The site on this target asks one binder surface to solve two problems at once. Part of it is a helix whose exposed face is mostly greasy, though acidic and amide side chains interrupt it. Beside that helix lie loops rich in serine and glycine, where exposed backbone and hydroxyl groups call for hydrogen bonds. A binder needs nonpolar side chains that fit the first part, polar ones that satisfy the second, and charges placed where they meet a partner.

The target is an Up-regulated in Daf-2 domain-containing protein from Pseudomonadota, and the binder is a small helical protein. All structures here are computed, and each binding change reflects how favorably a structure prediction model rates that variant's interface; nothing has been measured.

Target sequence: MIDKGKYIEDVNDEVTEFITTHTGHVSFKNGWGEDISSLTVRHRRSNDPGEEEIKAVYNIPSGKEIKVMDFTYETGAGSSFDYWWIKFITNSGKEYQIKDNFYCSVSSSDDGNVKLRVDGADKKLYVTFSHSSSCQVSISSS

Starting binder sequence: QSDEERQQADREMHMFLQRAISYLRKGSTDRRELRRYIAETRRLIERARNEEQRENAEFVLRLLERLQRFMQ

Co-folded model of the target and the binder:
């Protein structure tokens, strides 16, 4: 009979070998219709606080696009999920955010550039990739 | 199909494949459950929207079929 411990070890090794680790780059475009005084962007692998990148950026005029941060993501079966969160405060002092556990995973076919855009007319965050389908999520005041 | 529906379907496939890998790591001997994982993984291969989804599901299917052979 097959050694169950050996079988499990082999499965774990194969899953690990199938997963690929990448470096990604986040940009942000302010389509809110107001100047943004501060923006915080957070990425987590599998919603784990120990596996997160977080960056605050300040003074983002309406229409401006900026670079935010680099992050790490995985692809392949068994890879971690990519979870996003943002919060921003407009120059008028109003605070906005998305839900905490927003799933939007980067695919192996993407070039690793993740473009975030907030849209004040739609009240949505749009996440756009070079190849895979975009994601979107509602923005609410907080 | 809307972007929201595609996002949800992609999330559901990713979650299913994670569950299948967890099942594989347990080394379960439940043949009925194994057959259900194999059947669903085959359906995901047929419905894959891109090469990545197909490759991921095919990888999981190979592991599930290996387990099926070990149980014989």
């Amino acid at each position: 009979m097959i050694d169950k411990g050996k079988y499990i070890e082999d499965v774990n090794d194969e899953v690990t070998e199938f997963i690929t680790t990448h470096t990604g780059h986040v940009s942000f475009k302010n389509g809110w219709g107001e100047d943004i005084s501060s923006l915080t962007v957070r990425h987590r692998r599998s919603n784990d606080p120990g596996e997160e990148e977080i960056k605050a950026v300040y003074n983002i005029p309406s229409g401006k696009e900026i670079k935010v941060m680099d992050f790490t993501y995985e692809t392949g079966a068994g890879s971690s999920f990519d979870y996003w969160w943002i919060k921003f405060i407009t120059n008028s002092g109003k605070e906005y955010q998305i839900k905490d556990n927003f799933y939007c995973s980067v695919s192996s076919s993407d070039d690793g550039n993740v473009k975030l855009r907030v849209d004040g007319a739609d009240k949505k965050l749009y996440v756009t990739f070079s190849h895979s389908s975009s994601c979107q999520v509602s923005i609410s005041s907080s | 199909q809307s972007d929201e529906e595609r996002q949800q379907a992609d999330r559901e496939m990713h979650m299913f494949l994670q569950r299948a890998i967890s099942y594989l790591r347990k080394g379960s001997t439940d043949r009925r459950e194994l057959r259900r994982y194999i059947a669903e993984t085959r359906r995901l291969i047929e419905r894959a929207r891109n090469e990545e989804q197909r490759e991921n599901a095919e990888f999981v299917l190979r592991l599930l079929e290996r387990l099926q052979r070990f149980m014989q």

In the starting model, the binder's helix 1 and helix 3 make the contacts. Helix 1 runs from the target's serine-rich loops to its greasy helix, passing Phe81 and Tyr103. Helix 3 places Phe59 against the target's Glu14, Val15, Phe18 and Ala77, and Glu52 beside Ser107 and Ser108. Each mutant below is compared with the incumbent, the best design so far, which at the outset is this starting binder.

### Position 21, facing the target's helix

The mutation is phenylalanine in place of Ile21, on the binder's helix 1. It is expected to hurt binding badly, so the starting design remains the incumbent.

Ile21 packs on the target's Val15. The modelled phenylalanine keeps that contact and also reaches Ala77 and Gly78, so the loss does not come from missing contacts. A likely reason is bulk: the larger ring may fit poorly in a space that suits isoleucine.

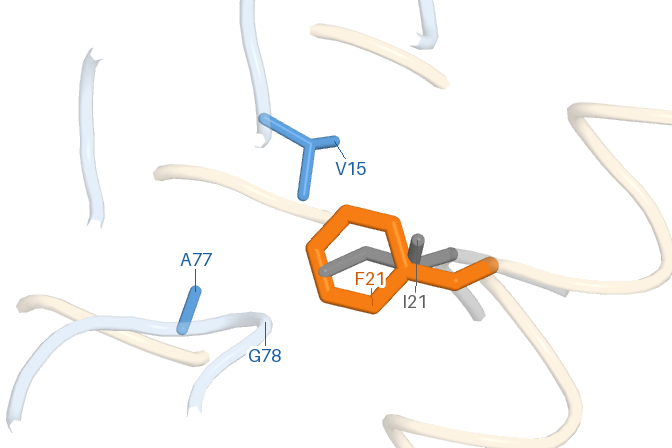
Close-up of phenylalanine (orange) in place of the binder's Ile21 (gray), with the target's Val15, Ala77 and Gly78 in blue. Here and below, any dashes link polar atoms that lie close in one sampled model; only those that persist from model to model count as bonds in the text.

### Positions 25, 26 and 56

This mutant combines phenylalanine in place of Arg25, glutamine in place of Lys26 and tyrosine in place of Asn56. It scores far below the incumbent, which is kept.

In the incumbent, Arg25 on helix 1 hydrogen-bonds to the target's Asn12 and packs against it, while Lys26 only grazes Lys4 and Ile8. On helix 3, Asn56 packs on Gly76 and Ala77 and hydrogen-bonds to the backbone of Ala77. The model cannot place the mutant reliably on the target, so there are no new contacts to read. One possible factor is the loss of polar groups that meet polar partners, but the mutations came together and the blame cannot be divided.

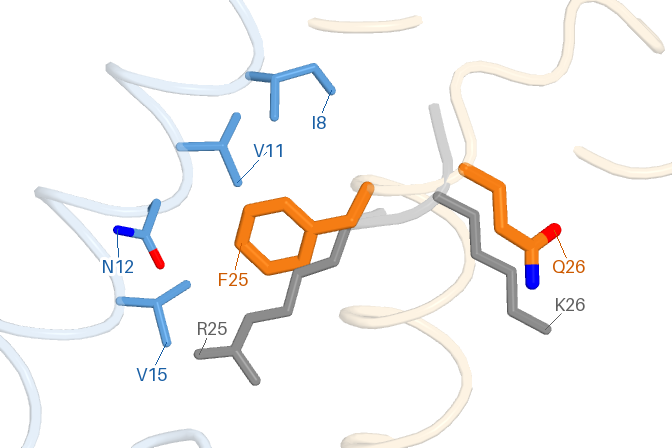
Close-up of phenylalanine in place of the binder's Arg25 and glutamine in place of Lys26, with the target's Ile8, Val11, Asn12 and Val15.

### Positions 18, 24 and 49

Here glutamate replaces Gln18, phenylalanine replaces Leu24 and tyrosine replaces Arg49. The mutant is predicted to bind far less well, and the incumbent stands.

Gln18, on helix 1, packs on the target's Gly78 and Phe81 and hydrogen-bonds to the backbone of Ser79. Leu24 lightly touches Tyr7 and Val11, and Arg49, in a loop, makes only marginal contact with Ser133. Once again the mutant has no dependable modelled position. Glutamate brings a negative charge to a spot where a neutral side chain had been working, which may contribute, but nothing here separates its effect from the others.

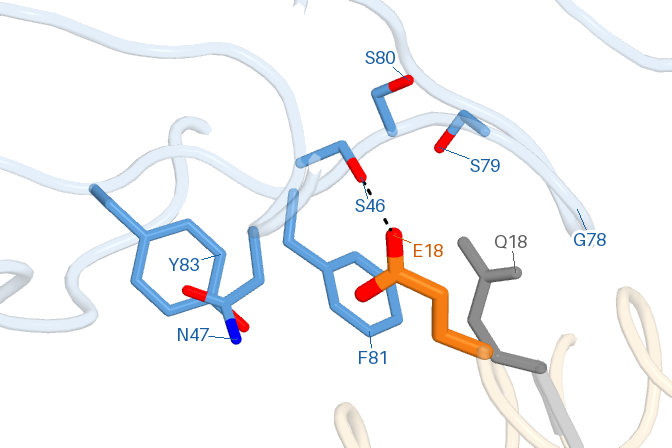
Close-up of glutamate in place of the binder's Gln18, with the target's Ser46, Asn47, Gly78, Ser79, Ser80, Phe81 and Tyr83.

### Position 18 alone

Now histidine takes the place of Gln18. This mutant scores above the incumbent and becomes the new one.

The contacts do not explain the gain. Histidine still packs on the target's Gly78 and Phe81, yet the hydrogen bond that Gln18 made to the backbone of Ser79 is absent from this model. Histidine does pair a flat aromatic ring with polar character, a plausible match for a place where Phe81 sits next to exposed loop backbone.

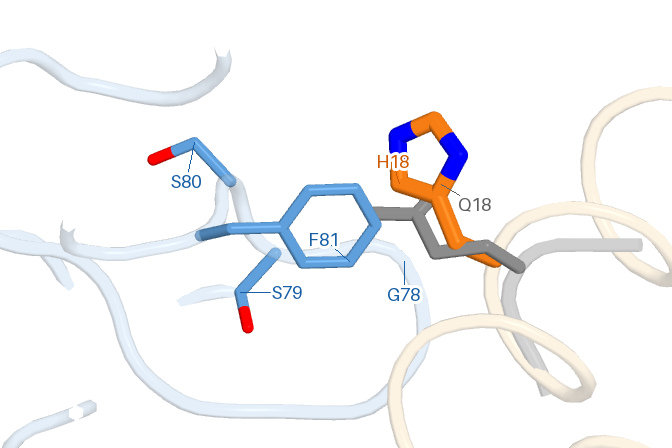
Close-up of histidine in place of the binder's Gln18, with the target's Gly78, Ser79, Ser80 and Phe81.

### Position 67, beside a tyrosine

The mutation is histidine in place of Leu67, on helix 3. It is expected to help, and the mutant becomes the incumbent, now with histidine at both 18 and 67.

Leu67 packs on the target's Tyr7. His67 keeps that packing and adds a hydrogen bond to Tyr7. This offers a simple reading: tyrosine is both aromatic and polar, and histidine can answer both features where leucine answers only one. Elsewhere, Gln7 gains a hydrogen bond to the backbone of Ser133 and Arg25 packs on Val15, while Phe70 loses its packing on Ile2.

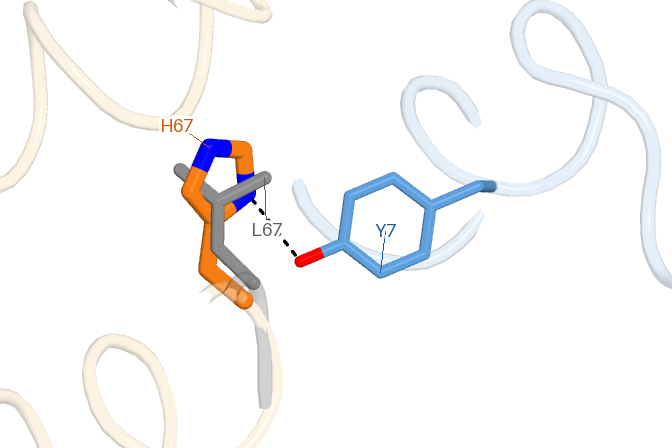
Close-up of histidine in place of the binder's Leu67, with the target's Tyr7.

### Position 59, the aromatic anchor

Tryptophan is tried in place of Phe59, on helix 3. The mutant scores below the incumbent and is set aside.

Phe59 packs on the target's Glu14, Val15, Phe18 and Ala77, and the modelled tryptophan touches the same residues. The contacts at this position therefore do not account for the drop. Tryptophan's greater size may make the fit less comfortable. The model also loses the distant hydrogen bond from Gln7 to the backbone of Ser133.

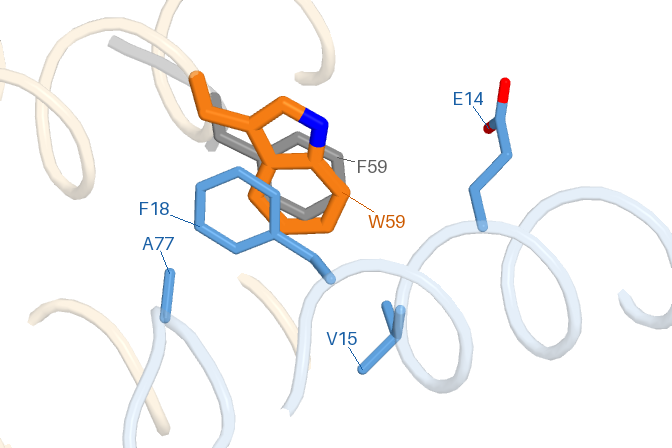
Close-up of tryptophan in place of the binder's Phe59, with the target's Glu14, Val15, Phe18 and Ala77.

### Positions 4, 27 and 60

Serine replaces Glu4, aspartate replaces Gly27 and methionine replaces Val60. Together they are expected to hurt, and the incumbent is unchanged.

Glu4, near the start of helix 1, only brushes the target's Gln136, and Ser4 has no steady contact. Val60, on helix 3, loses its light touch on Ala77 when it becomes methionine. Asp27, in the loop after helix 1, does the reverse: where glycine barely reached Lys4 and Ile8, aspartate packs on Lys4, Tyr7 and Ile8. The model shows no salt bridge with Lys4, however. More contact at one position does not rescue the mutant, and the contacts do not show which mutation costs most.

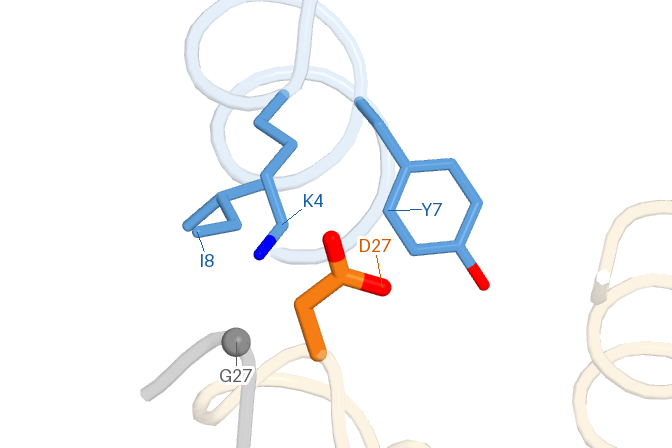
Close-up of aspartate in place of the binder's Gly27, with the target's Lys4, Tyr7 and Ile8.

### Positions 10, 25 and 55

This mutant carries methionine in place of Asp10, tryptophan in place of Arg25 and alanine in place of Glu55. It scores far below the incumbent, which stays.

Asp10 and Glu55 sit at the margin, lightly touching the target's Tyr103 and Phe18 respectively, and their replacements remain marginal. The clearer change is at 25. Arg25 hydrogen-bonds to Asn12 and packs on Asn12 and Val15, whereas Trp25 only packs on Asn12. Losing a polar partner for Asn12 may matter, though the mutant also removes two acidic side chains, so the cause remains open.

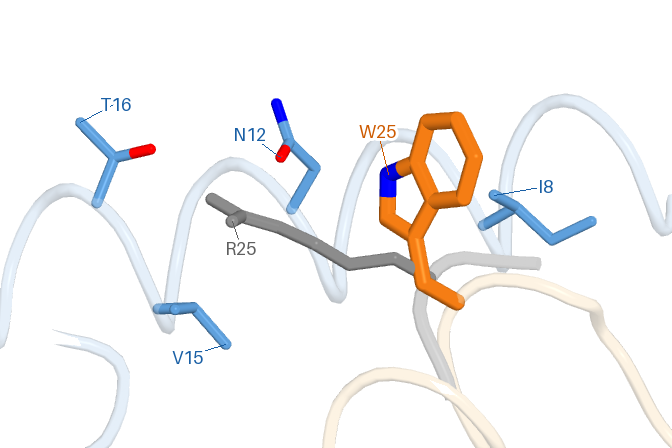
Close-up of tryptophan in place of the binder's Arg25, with the target's Ile8, Asn12, Val15 and Thr16.

### Position 66, opposite an acidic residue

Valine takes the place of Arg66, on helix 3. The mutant is expected to bind less well than the incumbent and is not carried forward.

Arg66 forms a salt bridge with the target's Glu14. Valine cannot, and it makes only slight contact with Tyr7. The natural inference is that Glu14 is left without its positively charged partner. New contacts appear elsewhere, including a salt bridge from Glu4 to Lys124, but they do not make up the difference.

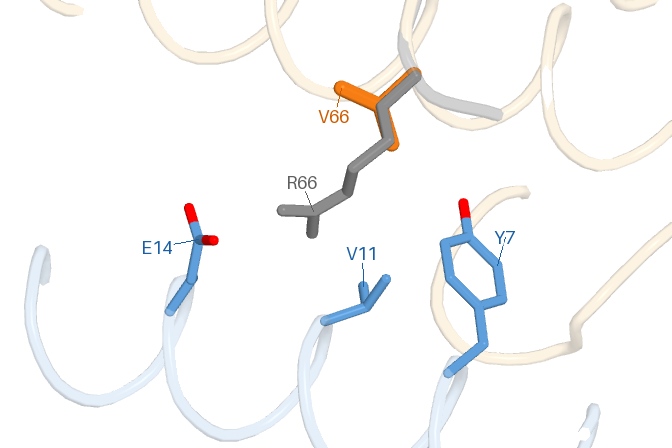
Close-up of valine in place of the binder's Arg66, with the target's Tyr7, Val11 and Glu14.

### Position 24 alone

Valine is tested in place of Leu24, on helix 1. It scores about level with the incumbent, which is retained.

Leu24 lightly touches the target's Ile8 and Val11, while Val24 packs on Val11. Both side chains are nonpolar and suit a greasy neighbor, which may be why the exchange is nearly neutral. Small shifts elsewhere go both ways: Arg66 now packs on Tyr7, but Gln7 loses its hydrogen bond to the backbone of Ser133.

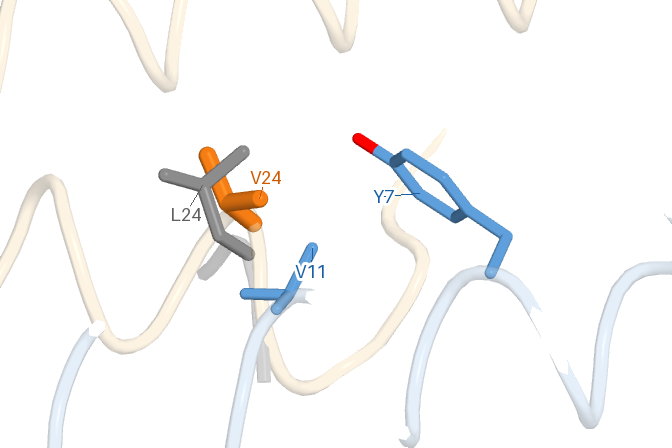
Close-up of valine in place of the binder's Leu24, with the target's Tyr7 and Val11.

### Positions 49, 59 and 67

Leucine replaces both Arg49 and Phe59, and phenylalanine replaces His67. The mutant scores below the incumbent, so nothing changes.

Position 49 has no steady target contact before or after. Phe59 had packed on Glu14, Val15, Phe18 and Ala77; Leu59 keeps only Phe18. Phe67 still packs on Tyr7 but lacks histidine's hydrogen bond. Reduced packing at 59 and lost polarity at 67 could each contribute, and the combination does not tell them apart.

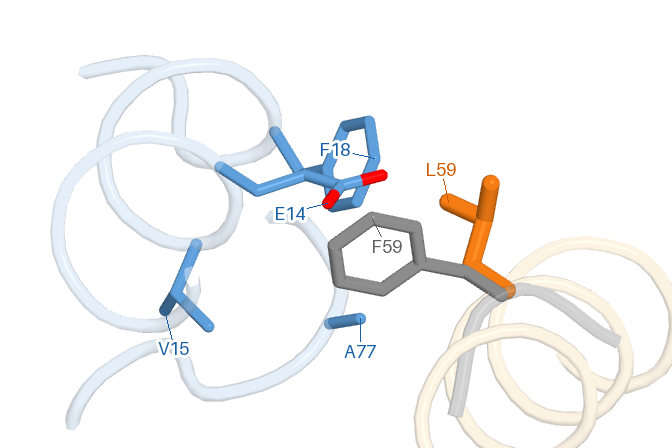
Close-up of leucine in place of the binder's Phe59, with the target's Glu14, Val15, Phe18 and Ala77.

### Positions 6, 7 and 24

Isoleucine replaces Arg6, lysine replaces Gln7 and valine replaces Leu24, all on helix 1. The combination is expected to help, and this mutant becomes the incumbent.

Arg6 hydrogen-bonds to the target's Ser133; Ile6 packs on that residue instead. Gln7 hydrogen-bonds to the backbone of Ser133, and Lys7 does so to the backbone of both Ser105 and Ser133. Val24 packs on Val11. Since valine at 24 was roughly neutral by itself, the gain probably rests on positions 6 and 7, although a joint effect cannot be excluded. Arg11 also gains a hydrogen bond to Tyr83.

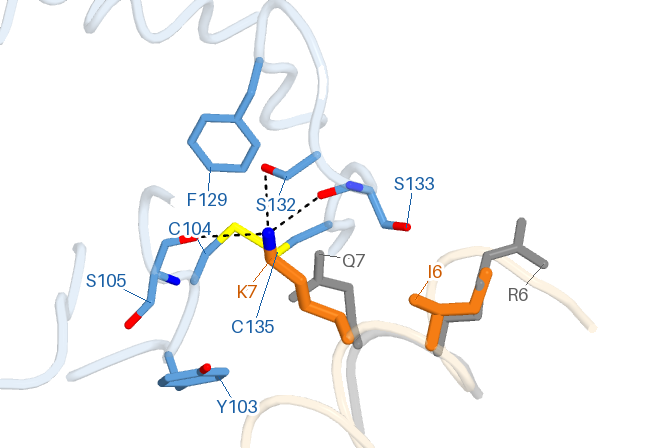
Close-up of isoleucine in place of the binder's Arg6 and lysine in place of Gln7, with the target's Tyr103, Cys104, Ser105, Phe129, Ser132, Ser133 and Cys135.

### Position 25 alone

Methionine stands in place of Arg25. The predicted change is negligible, and the incumbent keeps its arginine.

Arg25 hydrogen-bonds to the target's Asn12. Met25 gives up that bond and packs on Val11 and Asn12. The greasy contact may offset the lost polar one, since this stretch of the target offers both kinds of surface. Arginine's hydrogen bond therefore looks useful but replaceable.

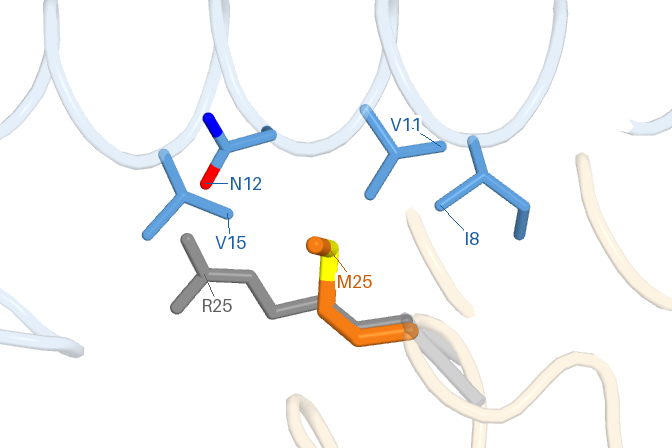
Close-up of methionine in place of the binder's Arg25, with the target's Ile8, Val11, Asn12 and Val15.

### Positions 11, 24 and 63

Serine replaces Arg11, histidine replaces Val24 and phenylalanine replaces Leu63. This mutant scores far below the incumbent, which is kept.

Arg11 hydrogen-bonds to the target's Tyr83 and packs on Tyr103; the short serine retains only the packing. Val24 packs on Val11, but His24 finds no steady partner, perhaps because a polar ring suits this greasy spot poorly. Phe63, on helix 3, packs on Val11, where Leu63 had only light contacts nearby. The separate contributions remain unknown.

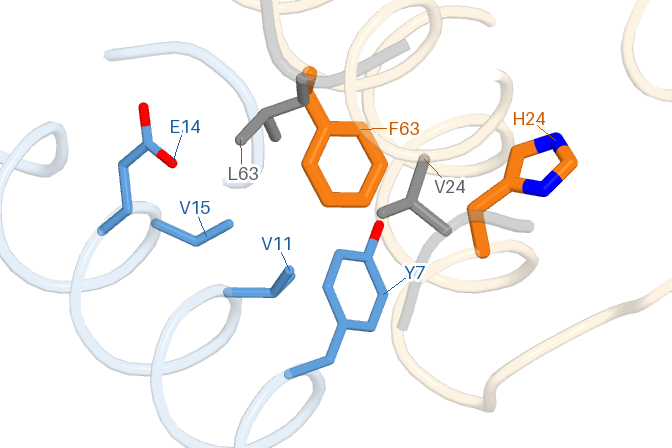
Close-up of histidine in place of the binder's Val24 and phenylalanine in place of Leu63, with the target's Tyr7, Val11, Glu14 and Val15.

### Positions 11, 52 and 66

Isoleucine replaces Arg11, arginine replaces Glu52 and methionine replaces Arg66. The mutant is expected to be much weaker, and the incumbent remains.

Ile11 keeps the packing on the target's Tyr103 but not the hydrogen bond to Tyr83. Glu52, on helix 3, packs on Ser107 and Ser108 and hydrogen-bonds to Ser108 and its backbone; Arg52 only packs on Ser108. Met66 still packs on Tyr7 but cannot form the salt bridge with Glu14. Polar or charged pairings vanish at every mutated position, a reasonable explanation for the large drop, though not one that ranks the three.

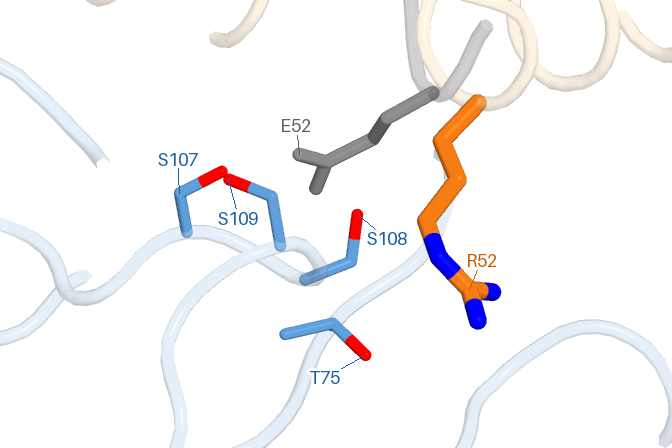
Close-up of arginine in place of the binder's Glu52, with the target's Thr75, Ser107, Ser108 and Ser109.

### Position 52 alone

Phenylalanine replaces Glu52. The mutant comes out about even with the incumbent, so the incumbent is retained.

Glu52's hydrogen bonds to the target's Ser108 disappear, and Phe52 packs on Ser108 and Ser109. The model also loses Arg11's hydrogen bond to Tyr83 and Asn56's to the backbone of Ala77. The contacts alone would suggest a loss, so they do not explain the near tie. Packing by the large ring may compensate.

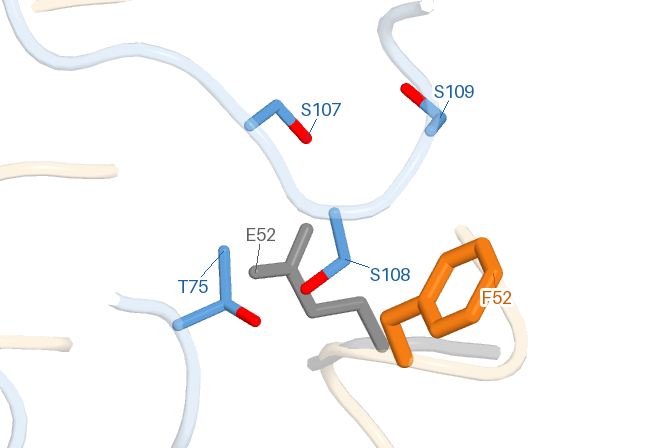
Close-up of phenylalanine in place of the binder's Glu52, with the target's Thr75, Ser107, Ser108 and Ser109.

### The best design and what the target wants

The overall best is the mutant with isoleucine at 6, lysine at 7 and valine at 24, built on the earlier histidines at 18 and 67. It is predicted to bind far better than the starting design.

Final binder sequence: QSDEEIKQADREMHMFLHRAISYVRKGSTDRRELRRYIAETRRLIERARNEEQRENAEFVLRLLERHQRFMQ

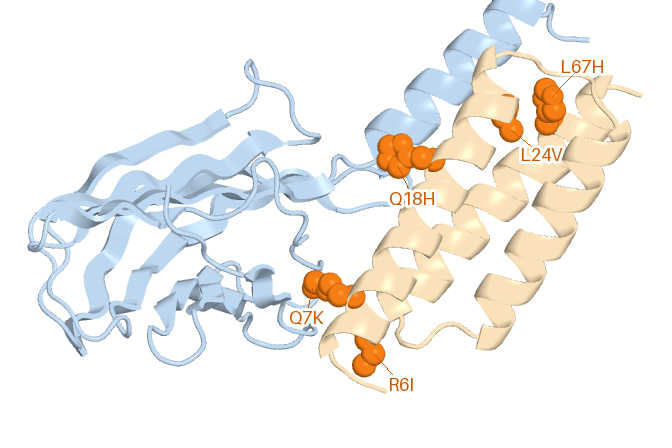
The whole final complex, with the target in pale blue, the binder in pale orange and the side chains that differ from the start as orange spheres.

Against the target's greasy helix, the predictions favor nonpolar side chains of the right size. Keep isoleucine at 21 and phenylalanine at 59: a larger ring is expected to hurt at either position, and leucine at 59 appeared only in a losing combination. At 24, leucine and valine are nearly equivalent, while phenylalanine and histidine occurred only in combinations that scored far lower.

Where that helix turns polar, matched chemistry is favored. Position 66 wants arginine facing the target's Glu14; valine is expected to hurt, and methionine fared badly in company. Position 67 wants histidine, which both packs on and hydrogen-bonds to Tyr7. Position 25 is more forgiving, since arginine and methionine score alike, but the mutants with large aromatic rings there did poorly, with other mutations present.

Along the serine- and glycine-rich loops, histidine is favored at 18, and isoleucine at 6 with lysine at 7 is favored as a set. Arginine at 11 is worth keeping, though its replacements were never tested alone. Position 52 tolerates glutamate or phenylalanine; arginine there was seen only in a much weaker combination.

Above all, avoid judging a mutation by the amount of contact it makes. Phenylalanine at 21 touches more of the target and is still expected to be far worse. The predictions favor side chains that fit the space and match their neighbors' polarity and charge.